The target is 2-dehydro-3-deoxygalactonokinase from Donghicola: MTSSAKNSPWHGALIEGATATLWTFDAGRAMGPAQTETLPDNAIIAGDSSYTLAVPCPVIPDALPSSGPQRVLPTVTQAAPRDRLTWARVAAIGFQSLNPEWDGILCLPGHDTTYWVHLSAKEIVSFQGCATPQLARTLNASTTPETEAAEQTMSRPANLAAQIHTAQVSQNANALLGHLLGAEIAATRPYWLGQEVALIGTTPITEAYATILNAQHVPLIRADGTKMVEKGFQILNAL

The starting nanobody, numbered sequentially along its chain, is: DVQLVESGGGLVQPGGSLRLSCAASESLTTLIKVAWYRQGPGEQRELVAVIYVLGITEYADSVKGRFTISRDNAKNMVYLLMSNLRPEDTAVYYCNRNETGPWGQGTQVTVSS

A model of the two together, with the target as the first chain:
């Protein structure tokens, strides 16, 4: 027996590894986020899962499968290149619901992974995850990139490993981030070149993406990542 | 506070199989992960297998292809099916939600050589 009344609180959880970021929704109000190692019984859960569907697929699903009292957002998979879209799909759902005619690219920097997602005709067509946020954190990079370092790596990505070491020897954390982003931006050129990009994130590295993409004259719009996740959960709850 | 209780250990011959059980006192779906660990004689406790709330599994290299972790949310049970057992699999096996404890009594698995 579960309540379907709008006056009952419900929860949305983004699962990464052994922890979750939890929102509580009560009477139309979103509270949180908060970190947790324990889930409430009546949550919509997004994370890496055995419930999958392959691209191309609708951004907003028709229904959510259940795992006990929990409702699960399926993981989106891609065979070539092999990849899995997890938490970022919630933000993409929120964005798509507010921008129903969007044909273009989402760039969604997260804590460990940045996702580049191609949306067309209300479908996820393809996507690419990049480990730059994890690498930047692990290597103690700055949150402010040196644009010239990014340009150097974009023009010759094979130099990345040496450029990272030179930046470390020079104690130049801005150049370090620049080199990492330059490699990613070179690798993701098929997504952003000639396209309008929606940059959706809440972490400090999000501003670094904006800096480098603006330097490449990419038409950018910005959306608040927390608000997109909240909206995404609201759309999922209404299914 | 969810309690996890291990059972199903025993004595088996090399090449044999056992299924260990981990019974949860409350709904498994409130735990983001459950894992099996083991501690052999004179050894430190090591991770064996993990199952996450959404069904993703991970295994230690030493047991890949031989052990299978699974969960039954309706029965609040996590299982470890151990196949093709070797003497080095002899250990006390524990299930837990993390590596820091508290730990149960565990269940002894002995593979006689």

All structures and binding effects here are computed predictions, not experimental findings.

Binder Thr30, in CDR1, shares a backbone hydrogen bond with target Leu39. Would Thr30Arg disrupt binding?

No, it enhances predicted binding, and this design becomes the baseline. Arg30 keeps the bond and rests against target Thr38, although binder Asn73 loses its hydrogen bond to target Ser67. The longer reach probably helps.

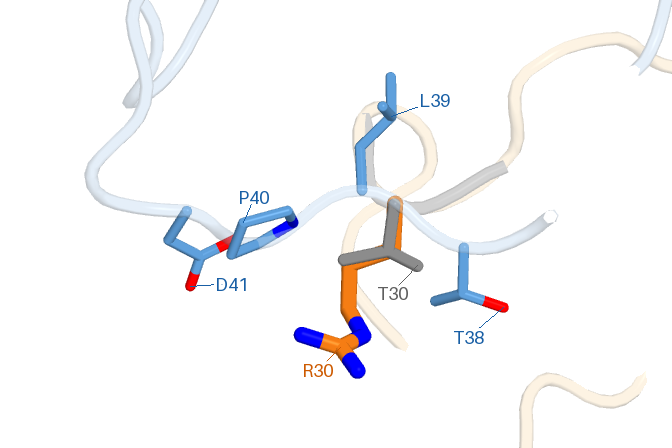
Thr30Arg, with the old side chain gray, the new one orange, and target Thr38, Leu39, Pro40 and Asp41 blue. In every panel, a dashed line is a polar contact in that particular model; the text counts only contacts that most of the models share.

Binder Leu54, in CDR2, nestles against target Ile45, Gly47, Ser49 and Val72, and its backbone hydrogen-bonds to Ser50. Is the Leu54Phe design tighter or looser than the baseline?

Far looser, by prediction. No reliable pose emerges, but the ring may be too bulky for this partly hydrophobic site.

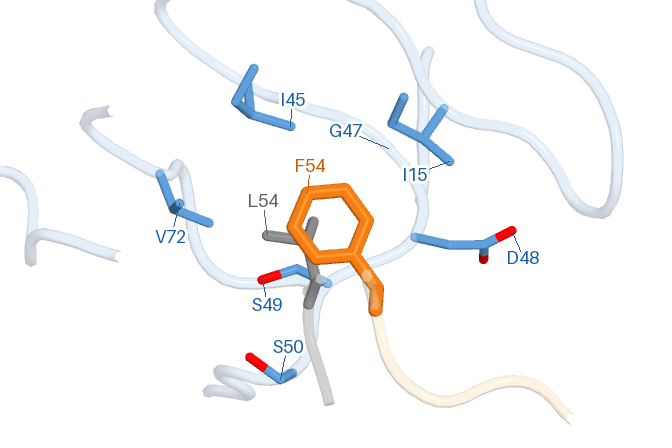
Leu54Phe among target Ile45, Ser49, Ser50 and Val72.

In CDR2, Tyr52 grazes target Gly17 and Val53 contacts target Leu39. Does a design with Tyr52Glu and Val53Leu outperform the baseline?

No, it is predicted to underperform badly. With two swaps and no trustworthy pose, neither the added charge nor the added bulk can be singled out.

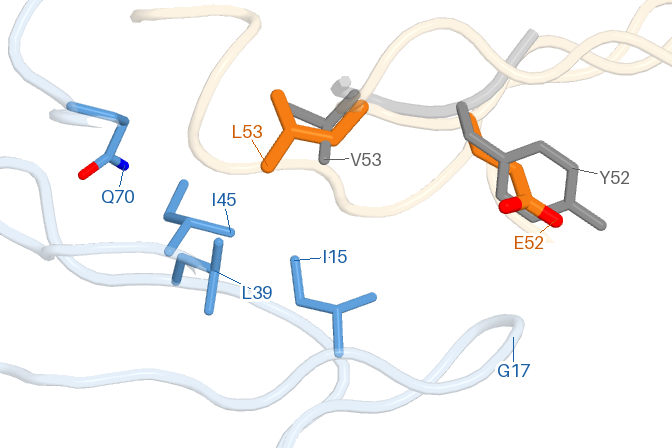
Tyr52Glu and Val53Leu near target Gly17 and Leu39.

In CDR1, Ser27 brushes target Asp41, while Ile32 lies against target Ala18, Thr19, Ala20, Glu37 and Leu39. Is binding worse or better with Ser27Lys and Ile32Phe?

Much worse in the model, which cannot place the binder confidently. The ring may crowd its neighbours, though the lysine could also contribute.

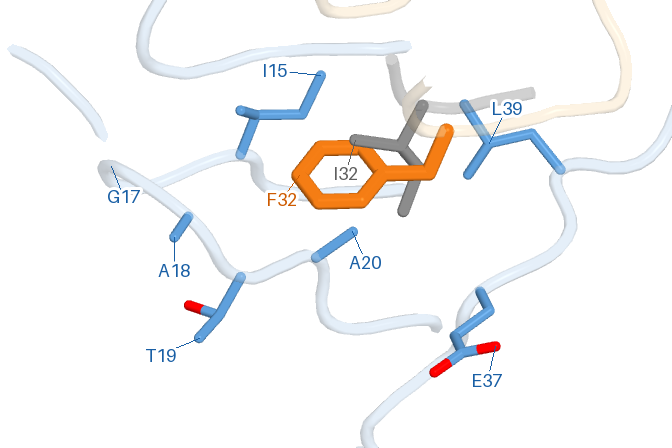
Ile32Phe beside target Ala18, Thr19, Ala20, Glu37 and Leu39.

Binder Tyr52 only skims target Gly17. How does binding shift, if at all, with Tyr52Lys?

Predicted binding hardly shifts, so the baseline stays. Lys52 finds no lasting partner, suggesting that the ring contributes little.

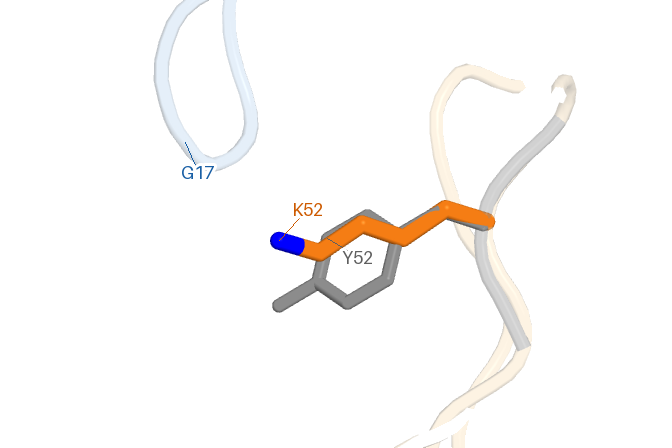
Tyr52Lys near target Gly17.

Binder Leu54 sits against target Ile45 and Val72. Which better describes the Leu54Lys design, stronger or weaker than the baseline?

Far weaker, as computed. The pose is uncertain, but burying a charge beside these hydrophobic residues is probably costly.

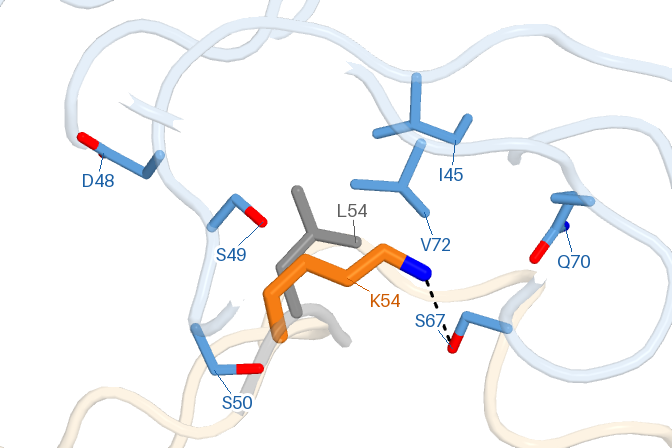
Leu54Lys among target Ile45, Asp48, Ser49 and Val72.

Binder Ile56, in CDR2, covers target Asp48 and Ser49. Would Ile56Gly disrupt binding?

Yes, predicted binding weakens. Gly56 makes no persistent contact, and several CDR1 contacts rearrange. Losing the side chain probably removes useful packing and may loosen the loop.

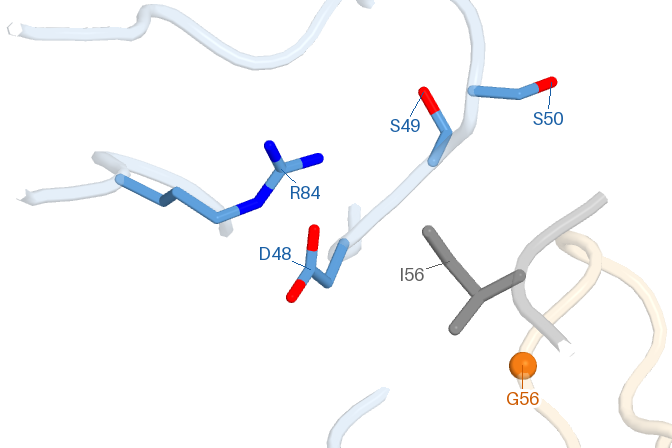
Ile56Gly beside target Asp48, Ser49 and Ser50.

Binder Thr29, in CDR1, touches target Pro69 and bonds through its backbone to Gln70, while binder Tyr52 grazes target Gly17. Is a design with Thr29Tyr and Tyr52Lys tighter or looser than the baseline?

Tighter, by prediction, and both swaps join the baseline. Tyr29 keeps the bond and spreads across target Ser67, Gly68 and Pro69. Binder Arg30 trades its contact with target Thr38 for a salt bridge to Asp41. Since Tyr52Lys alone changes little, the tyrosine's broader packing is the likely source of the gain.

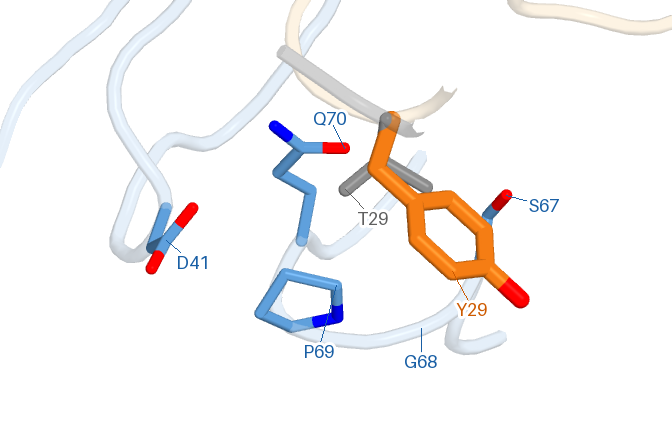
Thr29Tyr beside target Ser67, Gly68, Pro69 and Gln70.

Binder Tyr29 now covers target Ser67 to Pro69, and binder Ile32 meets target Ala18 to Ala20, Glu37 and Leu39. Does a design with Tyr29Thr and Ile32His outperform the baseline?

No, they are predicted to perform alike, and neither swap is kept. Thr29 retains only the backbone bond, while His32 hydrogen-bonds to the backbone of target Thr36 and binder Lys52 engages target Gly17 and Asp48. These gains may offset the lost ring.

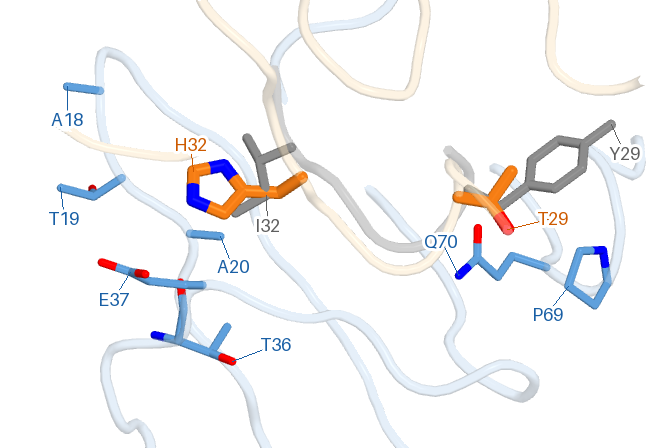
Tyr29Thr and Ile32His with target Thr36, Glu37, Pro69 and Gln70.

Binder Ile32 lies between target Ala20 and Leu39, among other neighbours. Is binding worse or better with Ile32Leu?

Neither: modelled binding is about the same, and the baseline stands. Leu32 keeps those contacts and adds target Ile15, while binder Lys33 loses target Ala18. The site seems to accept either isomer.

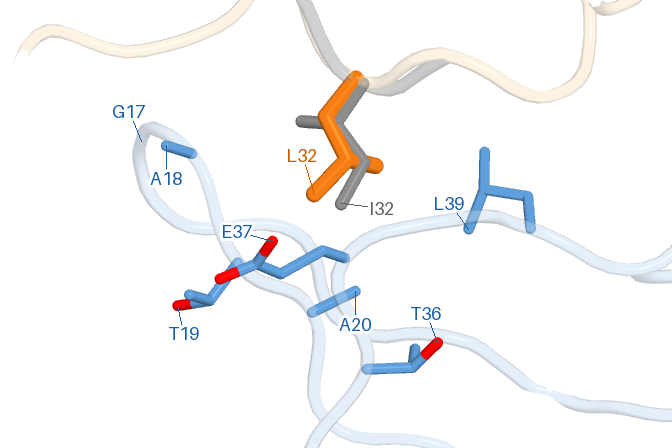
Ile32Leu beside target Ala18, Thr19, Ala20, Glu37 and Leu39.

Binder Leu54 fits against target Ile45, Gly47, Ser49 and Val72. How does binding shift, if at all, with Leu54Ile?

It shifts sharply downward in the prediction. Ile54 keeps those neighbours and the bonds to target Ser50, and adds Asp48, so the contacts do not explain the drop. Branching nearer the backbone may strain the fit.

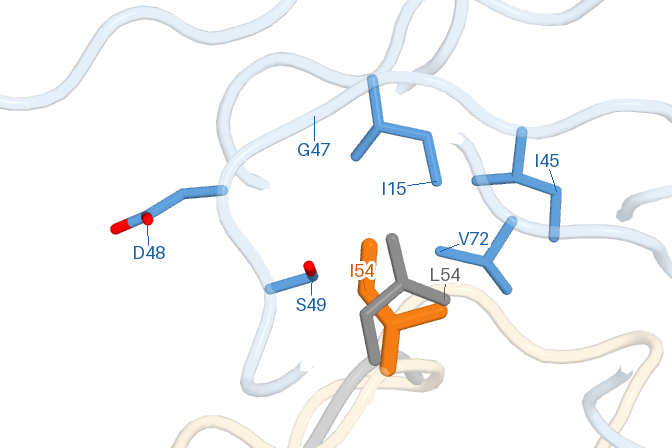
Leu54Ile among target Ile45, Gly47, Asp48, Ser49 and Val72.

Binder Ile32 touches target Ala18 to Ala20, Glu37 and Leu39 without hydrogen-bonding to them. Is the Ile32Val design better described as stronger or weaker than the baseline?

Stronger, as modelled, and it becomes the baseline. Val32 gives up target Ala18 and Ala20 but gains Thr38 and a backbone-to-backbone bond with Glu37. Binder Asn98, in CDR3, also bonds to target Glu37, while binder Lys52 bonds to the backbone of target Gly17 and forms a salt bridge with Asp48. The smaller side chain may let the loops settle closer.

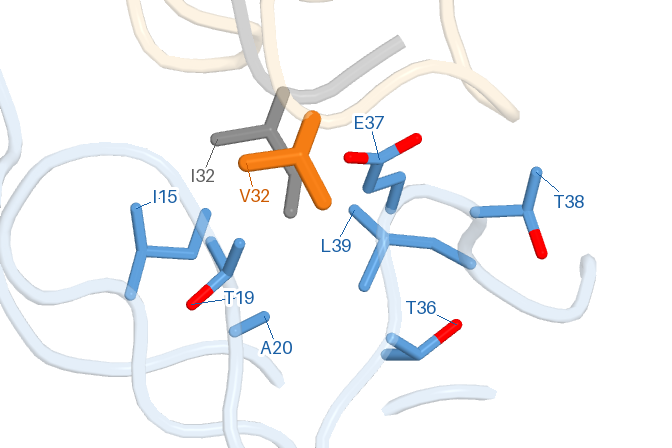
Ile32Val beside target Thr19, Glu37, Thr38 and Leu39.

Binder Leu54 now contacts target Ile45, Ser49, Tyr51 and Val72, and binder Ile56 covers target Asp48 and Ser49. Would Leu54Phe with Ile56Gly disrupt binding?

Yes, predicted binding is severely disrupted. Phe54 lacks the bonds to target Ser50, Gly56 holds no contact, and binder Lys52 loses its hydrogen bond and salt bridge. Each swap is unfavorable alone on an earlier baseline, so both may contribute.

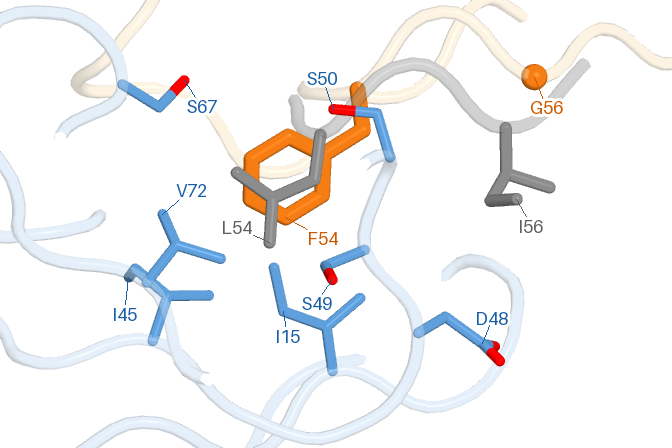
Leu54Phe and Ile56Gly near target Ile45, Asp48, Ser49 and Ser50.

Binder Lys33, in CDR1, leans on target Ala18, while binder Leu54 meets target Ile45 and Val72 and bonds to Ser50. Is a design with Lys33Ala and Leu54Glu tighter or looser than the baseline?

Much looser, the model predicts. Ala33 still touches target Ala18, but Glu54 loses all three of those partners. A negative charge beside target Asp48 is a plausible cause, though neither swap is tested alone.

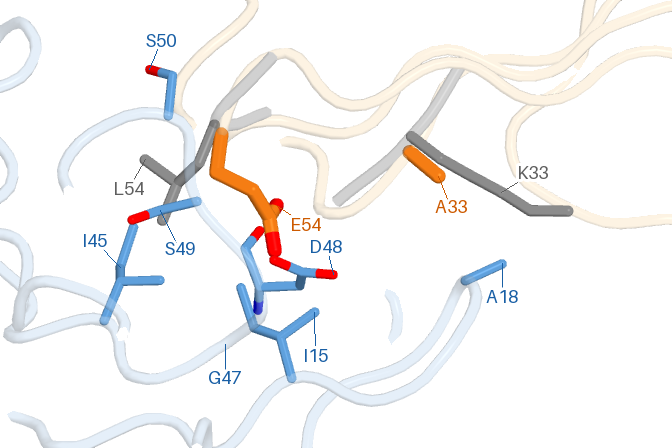
Lys33Ala and Leu54Glu near target Ala18, Ile45, Asp48 and Ser50.

Binder Leu54 bonds to target Ser50, whereas Thr100, in CDR3, has no stable target contact. Does a design with Leu54Phe and Thr100Lys outperform the baseline?

No, its computed binding falls far short. Lys100 also finds no partner, Phe54 loses the backbone-to-backbone bond, and binder Lys52 loses its salt bridge. The ring may unsettle CDR2, but this pair cannot separate the swaps.

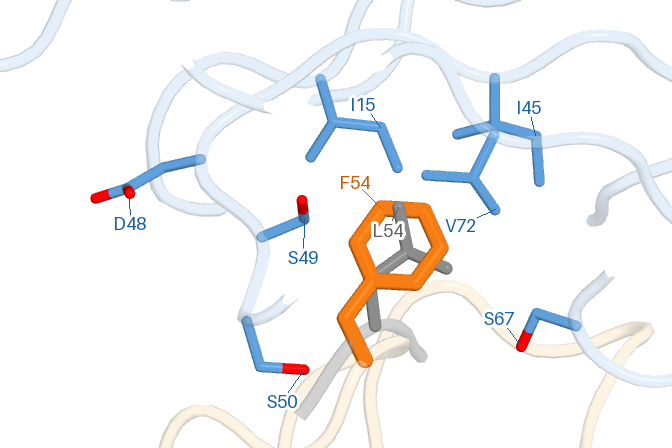
Leu54Phe beside target Ile45, Asp48, Ser50 and Val72.

Binder Leu54 rests on target Ile45, Ser49, Tyr51 and Val72. Is binding worse or better with Leu54Phe alone on this baseline?

Far worse, by prediction. Phe54 reaches target Ile15 but loses Tyr51 and the backbone-to-backbone bond with Ser50. This swap suffices for a large loss, probably because the ring keeps the loop from seating properly.

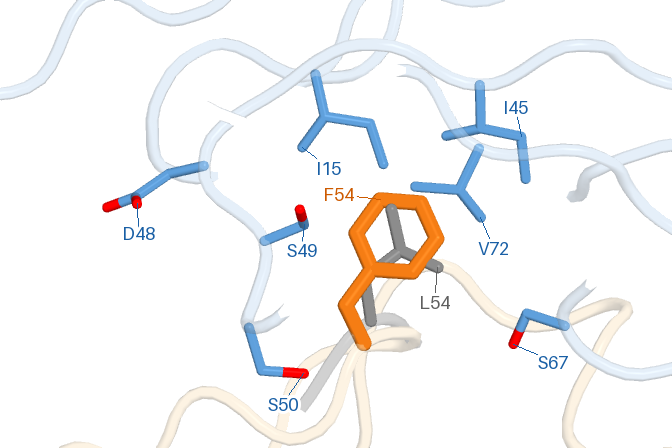
Leu54Phe among target Ile15, Ile45, Ser50 and Val72.

Binder Tyr29 lies across target Ser67, Gly68 and Pro69, with a backbone bond to Gln70. How does binding shift, if at all, with Tyr29Trp?

Predicted binding shifts steeply downward. Trp29 touches target Gly68, Pro69 and Gln70 but loses Ser67 and the hydrogen bond. The larger ring may push the backbone out of position.

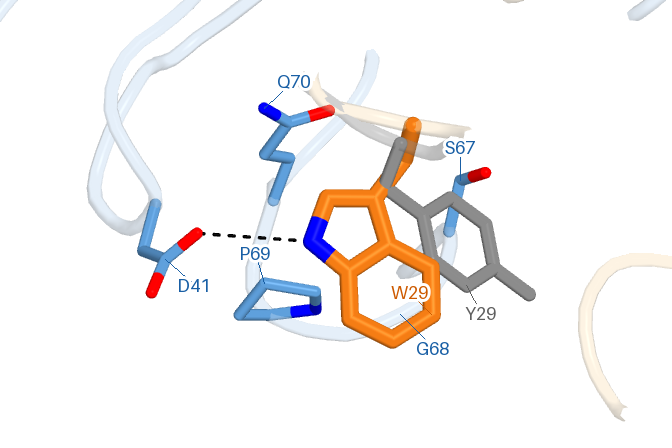
Tyr29Trp beside target Ser67, Gly68, Pro69 and Gln70.

The best design carries Thr29Tyr, Thr30Arg, Ile32Val and Tyr52Lys. It is predicted to bind far better than the starting nanobody, with moderate confidence in the modelled interface. Its sequence is: DVQLVESGGGLVQPGGSLRLSCAASESLYRLVKVAWYRQGPGEQRELVAVIKVLGITEYADSVKGRFTISRDNAKNMVYLLMSNLRPEDTAVYYCNRNETGPWGQGTQVTVSS

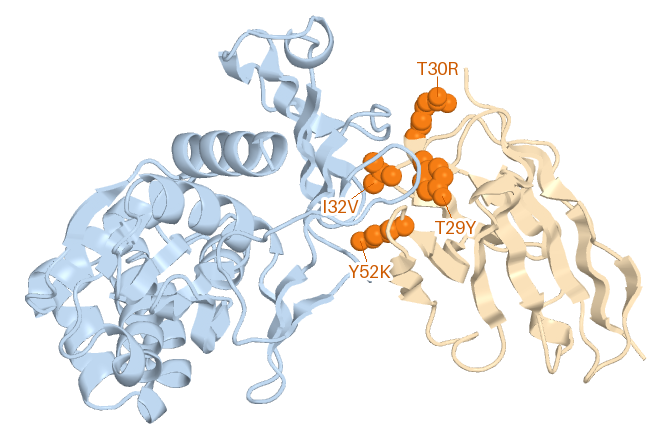
The final complex, with the target pale blue, the binder pale orange and the changed side chains as orange spheres.

The predictions favor an interface carried by CDR1 and CDR2, with side chains that leave room for backbone hydrogen bonds to target Glu37, Leu39, Ser50 and Gln70. In CDR1, that means tyrosine at 29 over target Ser67 to Pro69, arginine at 30 near target Asp41, and a compact valine at 32. In CDR2, they favor leucine at 54 against target Ile45 and Val72, and a packing side chain such as isoleucine at 56. Lysine at 52 can pair with target Asp48, though it brings no clear gain alone.

They disfavor tryptophan at 29, glycine at 56 and, most consistently, every replacement tried for binder Leu54, whether aromatic, charged or merely its isomer.